# Redesigning a minibinder against CheW

The target is the chemotaxis protein CheW from Leeia, possibly a single domain of it: MAKRISLREFQERVSQRLQSATSGQAGLSRLGVRIGDQHCLLELTQVSEVVSVPPILEVPLTREWFRGVSNIRGTLYSVTDLSHFLFRTPTGSLPGNRLLLLQSRLIDNAALMVSQIIGLRQPNQLEAVSMAQDDSKPWLGEQFRDSQGVHWQMLHIDQLVRQPEFLQINRYQ

The starting design is a 64-residue minibinder: MTFQTPDYYEVLVDVLKSEVERRFEEAKAEAERKGFRYIGDVQIGRDPDKDKALSLFLFRRKRR

In silico complex, binder last:
């Protein structure tokens, strides 16, 4: 694995491709990420940028899965710990953690923390393996298996950011 | 709700969307009186059924 491309350079390439894809030309590729222990697939066009996790300012009286806010190139973003939100397991402090900046057409100034960026996946690399879906969780899409036997869960970000649980971050007391 | 650290003045408001601008002006006046300058705001939560927004107004202590 002694390639010339650093992790940072890879992230820059993914971000650059996402920017070129905002015109709607890159609908076939999916972004593979790890959220906690779960491998997930995201629509590439729903993410505007992938960045390293910058300092995060905690916001009092918010839900435990809400990490706070961060200033990214002069714009303030909310930061949600996706592993904590989906699976109740906080994302650990690991160098591979990343923020996915979401397209503004889905939700303004929101970022999702993921545990690791795996890379781009094309449809022909994945075999659908589940026909049953839970209608009460529209943000959880189809499941797939890759050639190495890894199970992947499609995550529909556009559905996720519409959920009341996601949008209502006040801690009840 | 207002929270203050050595470097930051944070104002968290959960109000009707029609009231957010007024509450921002109030928070800005108080923050500036205390020596902080505006950096940004973000809507971090919402309740569309009640037309409410949870907003954070963020200010930073002026350097000397």

The site on CheW is largely hydrophobic, and the binder meets it with four strands. Binder M1, F3, Y8, E10 and L12 cover a target loop running from L57 to L61. Binder V42, I44, L56 and L58 lie over a patch that includes target F66, V69, L76 and S78. Binder D14, R46 and L54 meet the target stretch from L167 to N170.

All structures and binding outcomes here are predictions, with no experimental affinity measurements behind them. A script picks the changes, and each mutant is compared with the template, meaning the best design so far. Changes always refer to the binder, and they carry forward only when a mutant becomes the template.

1. L58D puts an aspartate in place of a leucine that rests against target L57 and L76. The change is computed to be unfavorable, and the model cannot place the binder with confidence. A likely reason is that a carboxylate between two leucines gives up water without finding a polar partner.

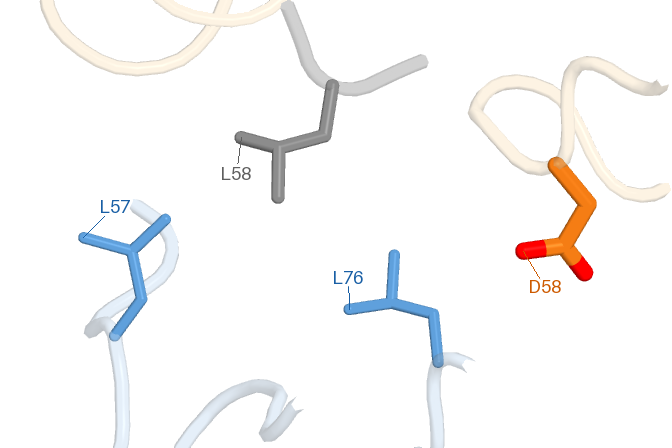
L58D laid onto the template's pose near target L57 and L76, with the old side chain gray, the new one orange and target residues blue. Here and below, any dashes link polar atoms that lie close in one sampled model; the discussion ignores those that don't recur across predictions.

2. F3H, E10Q and D47E come together. Binder F3 covers target P60 and L61, E10 lies against target L57, and D47 grazes target Q168. The mutant comes out behind in the prediction, with no reliable pose. Histidine may be too polar to replace phenylalanine on that loop, though its effect is not isolated.

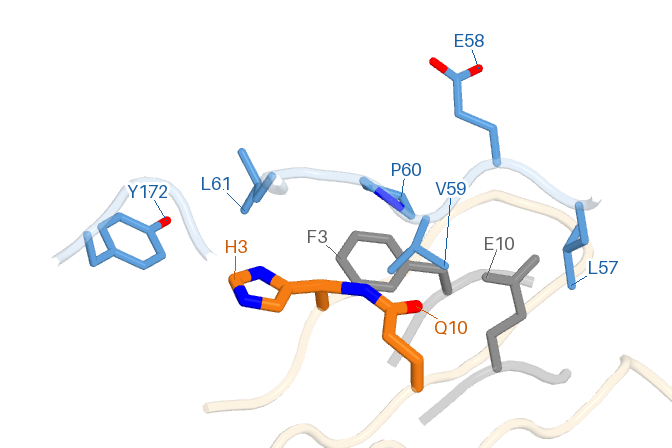
E10Q and F3H with target L57 through L61 and Y172.

3. The next mutant combines D14N, I44W, G45S and L54Q. Binder D14 hydrogen bonds to target N170, I44 sits among target F66, S78 and I169, G45 brushes target L167, and L54 meets target I169 and N170. The set is predicted to be deleterious, and the binder's placement becomes uncertain. Crowding by tryptophan and lost hydrophobic contact at position 54 are both plausible causes.

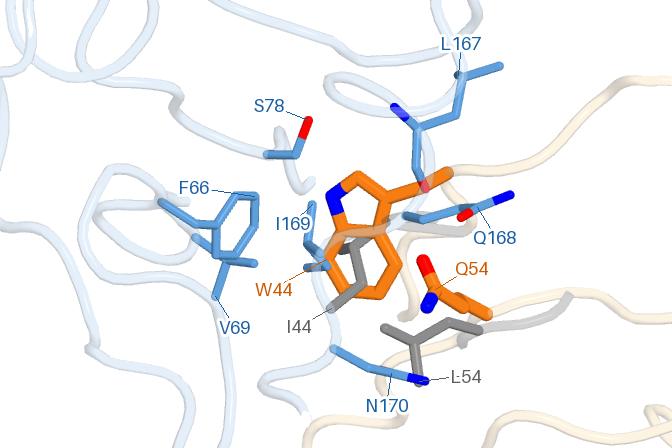
I44W and L54Q laid onto the template's pose, with target F66, V69, S78 and L167 through N170.

4. D41Y, R46K, L56I and L58W alter the third and fourth strands. Binder D41 skims target L76, while R46 packs against target L167 and shares a backbone hydrogen bond with it. Binder L56 touches target V69, and L58 touches target L57 and L76. By the model, this mutant is less likely to bind. No dependable pose emerges, perhaps because tryptophan needs more room than leucine leaves.

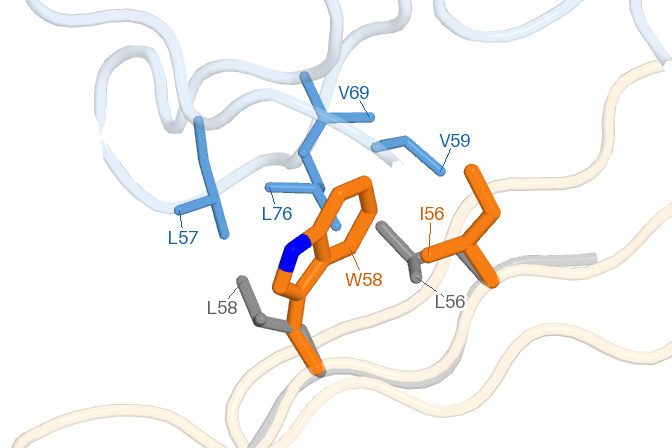
L58W and L56I laid onto the template's pose beside target L57, V59, V69 and L76.

5. E10K reverses the charge of a residue lying against target L57. It is predicted to be strongly beneficial, and the mutant becomes the template. The lysine keeps that contact and adds a hydrogen bond to the backbone of target E58. Its hydrocarbon stem probably suits the leucine while its amine reaches the backbone, and removing a negative charge near the target's glutamate may also help.

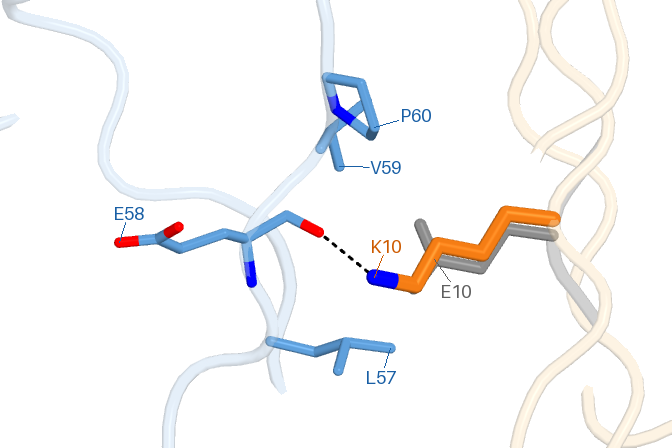
E10K beside target L57, E58, V59 and P60.

6. I44L, D47E and L58A are tried together. Binder I44 contacts target F66, S78 and I169, D47 lightly touches target Q168, and L58 spans target L57 and L76. The mutant comes out far behind in the prediction and lacks a trustworthy pose. Alanine could leave a gap at position 58, and leucine's different branching could fit poorly at 44.

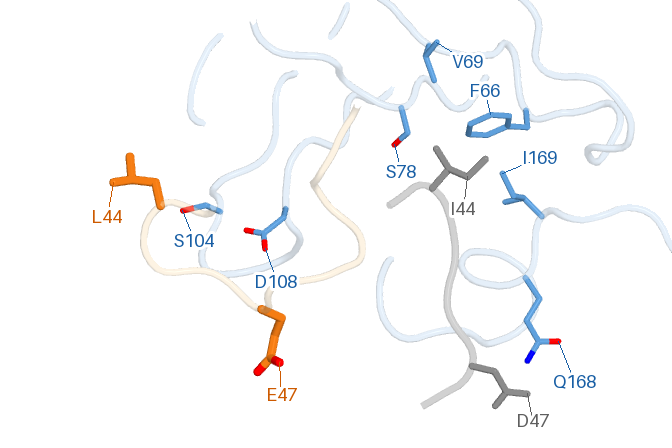
I44L and D47E laid onto the template's pose, with target residues including F66, S78, Q168 and I169.

7. M1L, D47H and L54T replace the methionine on target L61, the aspartate grazing target Q168, and the leucine on target I169 and N170. The combination is computed to be highly unfavorable, and the model settles on no clear arrangement. Threonine may be too short and polar to cover the target's isoleucine, but any of the changes could contribute.

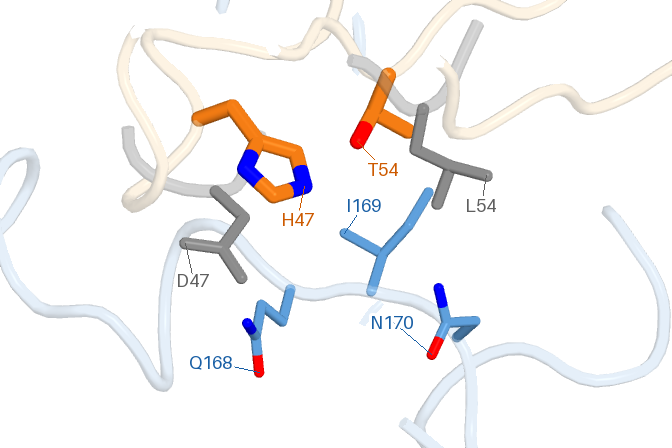
L54T and D47H near target Q168, I169 and N170.

8. This mutant carries I39V, D41T, R46Y and D51N. Binder I39 and D41 brush target N71 and L76 respectively, R46 packs and hydrogen bonds with target L167, and D51 has no lasting contact. By the model, it is much less likely to bind. Binder Y46 keeps the backbone bond but loses the packing, the light contacts persist, and binder D14 picks up a hydrogen bond to target N170. These small shifts do not explain so large a drop.

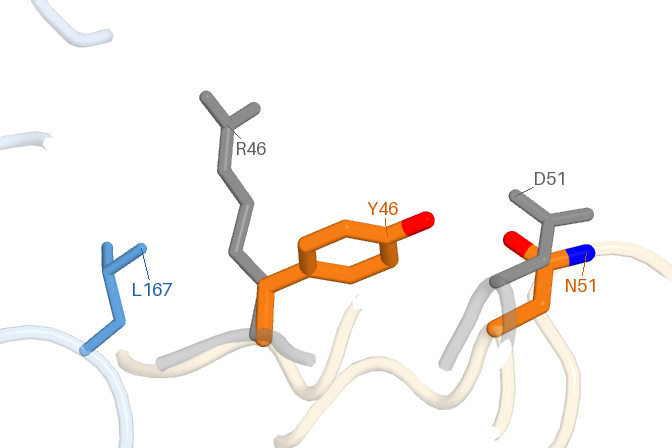
R46Y and D51N, shown with target L167.

9. L12Y, G45D, R46Q and L58V span three strands. Binder L12 rests on target V59, G45 skims target L167, R46 packs and bonds with that same leucine, and L58 meets target L57 and L76. Together they are predicted to be strongly deleterious, leaving the pose unresolved. Extra bulk at 12, a new charge at 45 or shorter reach at 58 could each be responsible.

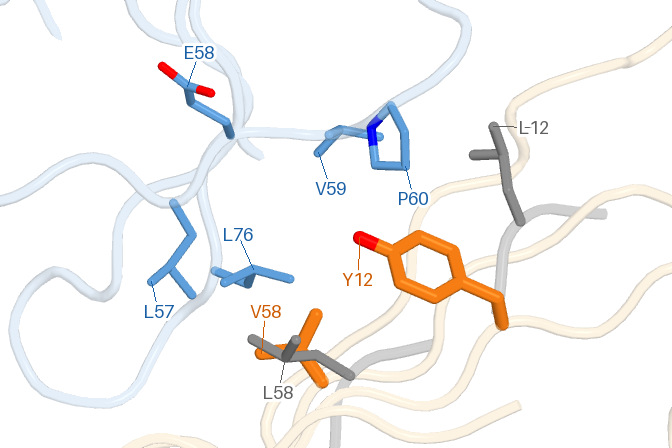
L58V and L12Y with target L57 through P60 and L76.

10. K10M, V42I, R46Y and D47N arrive as a group. Binder K10 contacts target L57 and the E58 backbone, V42 lies on target L76 and Y77, R46 packs and bonds with target L167, and D47 grazes target Q168. The mutant comes out ahead in the prediction and becomes the template. Binder M10 keeps target L57 and trades the hydrogen bond for contact with target P60, while binder I42 additionally reaches target S78 and N109. Binder Y46 retains only the backbone bond, N47 still grazes target Q168, and binder I44 loses target S78. Broader packing at 10 and 42 probably outweighs the losses, although neither change is tested alone.

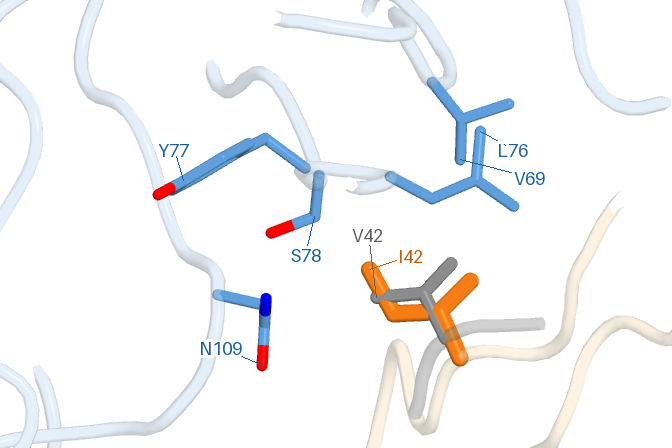
V42I among target V69, L76, Y77, S78 and N109.

11. Q4E, L16K and D41S involve two residues with no stable target contact and, at 41, one that brushes target L76. The trio is computed to be favorable and joins the template. Binder S41 brushes the same leucine, while E4 and K16 make no lasting contact, so the interface offers no clear explanation.

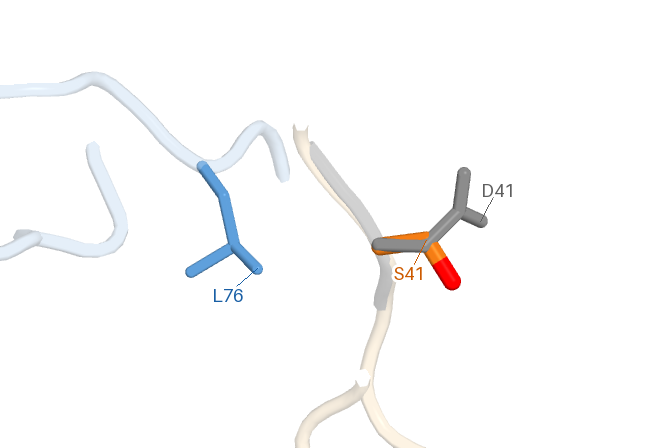
D41S next to target L76.

12. S18D, F24L, K50R and S55T change two helix positions, a loop position and a strand position, none in steady contact with CheW. This mutant is more likely to bind, by the model, and all four changes carry forward. Binder R50 now just reaches target Q173, and binder N47 loses touch with target Q168. That exchange hardly accounts for the gain, which might instead arise within the binder's own fold.

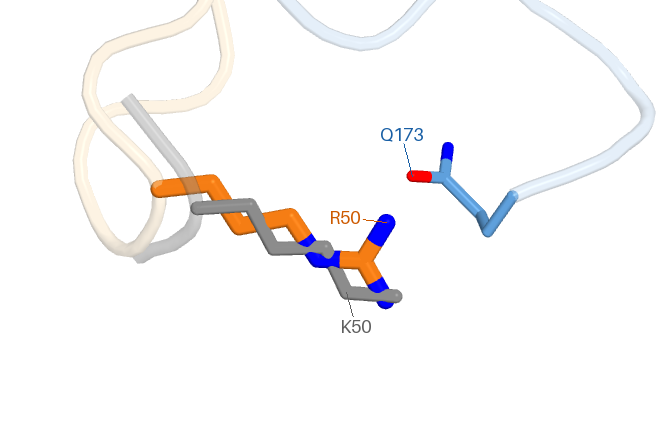
K50R with target Q173.

13. G40V, L56W and L58Y enlarge three residues: a glycine skimming target L76, a leucine on target V69, and another on target L57 and L76. The result is computed to be very unfavorable, with no convincing placement of the binder. The added bulk plausibly holds the sheet away from the target.

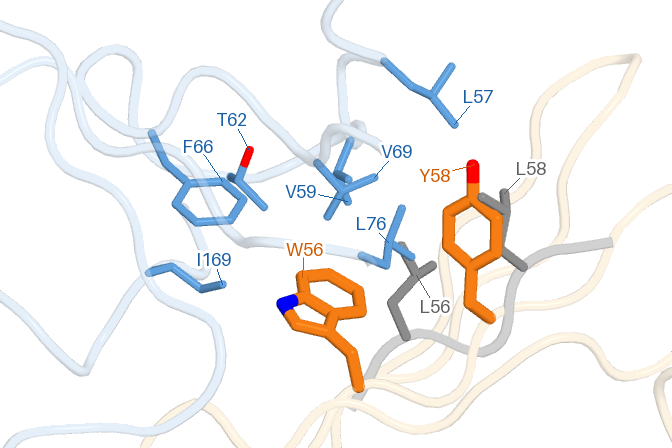
L58Y and L56W laid onto the template's pose, with target residues including L57, F66, V69 and L76.

14. F3E alone replaces the ring that covers target P60 and L61. The mutant falls far behind in the prediction. Glutamate makes no lasting contact with the target, and binder M10 also loses target P60. A charged group seems poorly suited to this nonpolar loop, and the phenylalanine may have helped support the methionine's packing.

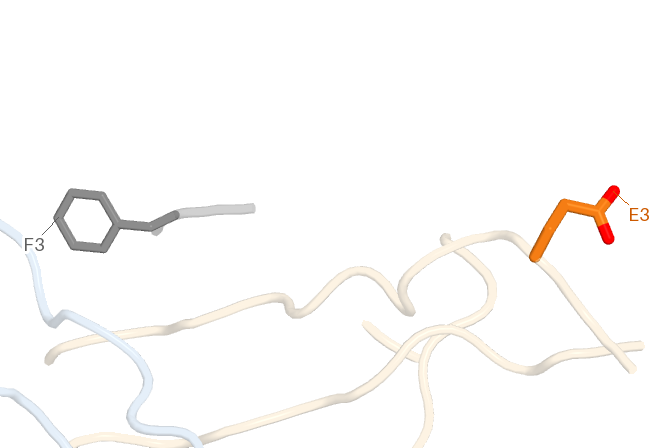
F3E, with the template binder laid onto the mutant's pose.

15. Y8L, I42T, I44F and Y46I all alter interface residues. Binder Y8 touches target L57; I42 covers target L76, Y77, S78 and N109; I44 meets target F66 and I169; and Y46 bonds to the backbone of target L167. The set is predicted to be strongly deleterious. Binder L8 keeps its contact, T42 retains only target L76 and hydrogen bonds to its backbone, and F44 adds target V69 and S78. Binder I46 loses the backbone bond and merely brushes target L167, while binder L12 loses target V59. The new contacts may come at the expense of the sheet's overall fit.

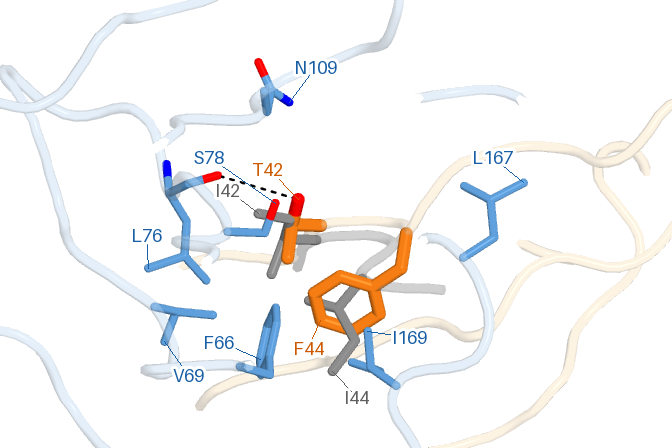
I44F and I42T with target F66, V69, L76, S78, N109, L167 and I169.

16. F3L, I39V and S41R change the ring on target P60 and L61, an isoleucine now without steady contact, and the serine grazing target L76. The model makes this mutant far less likely to bind. Binder L3 holds only target P60, which binder M10 loses, while V39 and R41 lightly touch target N71 and L76 respectively. Reduced coverage of the loop is a reasonable suspect, as with F3E, though the other changes may matter.

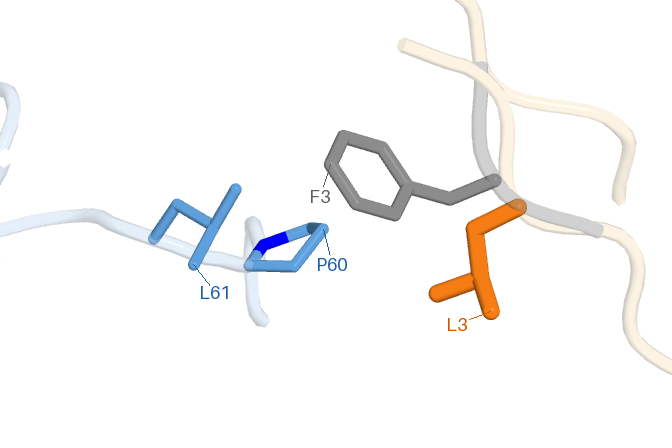
F3L beside target P60 and L61.

17. S41T, L56R and L58M replace the serine at the edge of target L76, the leucine on target V69, and the leucine on target L57 and L76. In the prediction, the mutant comes out far behind, and its pose is uncertain. Burying arginine against a valine is probably costly, although that cost cannot be separated from the other changes.

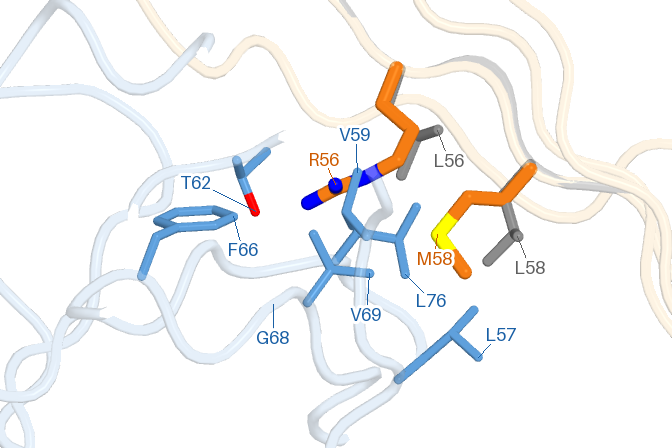
L56R and L58M laid onto the template's pose, with target residues including L57, V59, V69 and L76.

18. F3Q puts a neutral amide where the ring meets target P60 and L61. The change is computed to be highly unfavorable. Glutamine keeps contact with target P60 but loses L61. Since this replacement is uncharged, the trouble with F3E probably goes beyond charge: the loop appears to need a broad nonpolar face.

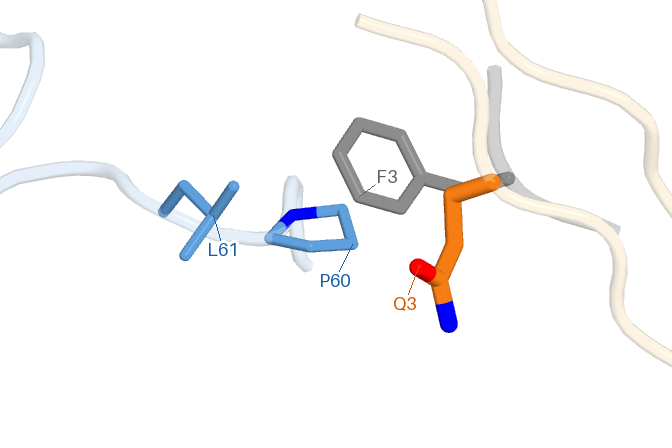
F3Q beside target P60 and L61.

19. F3W, I44Y and L56Y introduce larger aromatics. Binder F3 covers target P60 and L61, I44 contacts target F66 and I169, and L56 rests on target V69. The mutant is predicted to be severely deleterious, and the model finds no reliable way to dock it. Overcrowding is a likely cause, but which ring is responsible remains open.

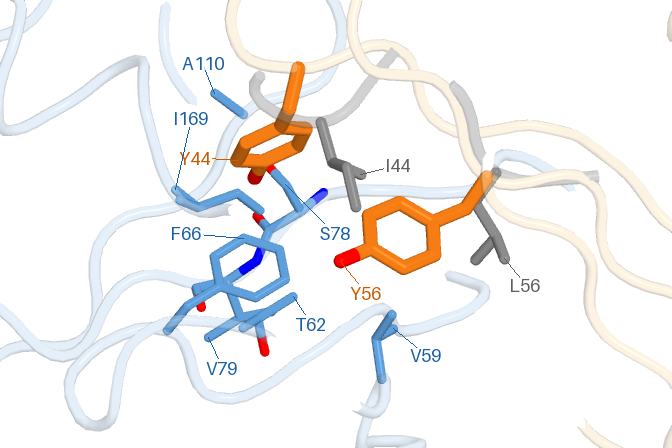
I44Y and L56Y laid onto the template's pose, with target residues including V59, F66, S78 and I169.

The best design overall is mutant 12: MTFETPDYYMVLVDVKKDEVERRLEEAKAEAERKGFRYIGSIQIGYNPDRDKALTLFLFRRKRR

It carries Q4E, E10M, L16K, S18D, F24L, D41S, V42I, R46Y, D47N, K50R and S55T. It comes out far ahead of the starting design in the prediction, and its interface is modelled with confidence.

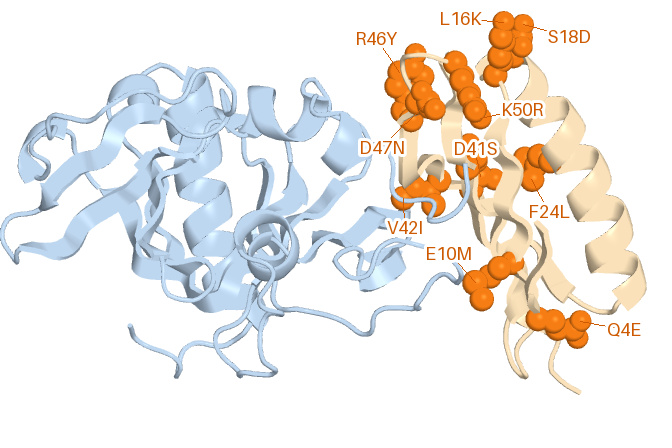
The final complex, with the target pale blue, the binder pale orange and side chains that differ from the start as orange spheres.

For this site on CheW, the predictions favor a sheet of closely fitted hydrophobic side chains. Over the target's L57 to L61 loop, they favor phenylalanine at binder position 3, where both polar replacements tested alone cause large setbacks. Binder M1, Y8 and L12 complete that coverage. At position 10, lysine is preferred to glutamate, and methionine also serves in combination with other changes, suggesting a long, flexible side chain without negative charge.

Across the rest of the site, the predictions favor medium-sized aliphatic residues: isoleucine at binder 42 against target L76 through S78, isoleucine at 44 against target F66 and I169, and leucines at 54, 56 and 58 against target I169, V69 and the L57 and L76 pair, respectively. They also favor keeping the backbone hydrogen bond from binder 46 to target L167, which arginine and tyrosine both support.

The things to avoid, by the model, are charged or polar groups in this hydrophobic center, large aromatics at binder 44, 56 and 58, and shorter side chains at 58. Apart from L58D, that evidence comes from combined changes, so it says more about the patch as a whole than about any single substitution.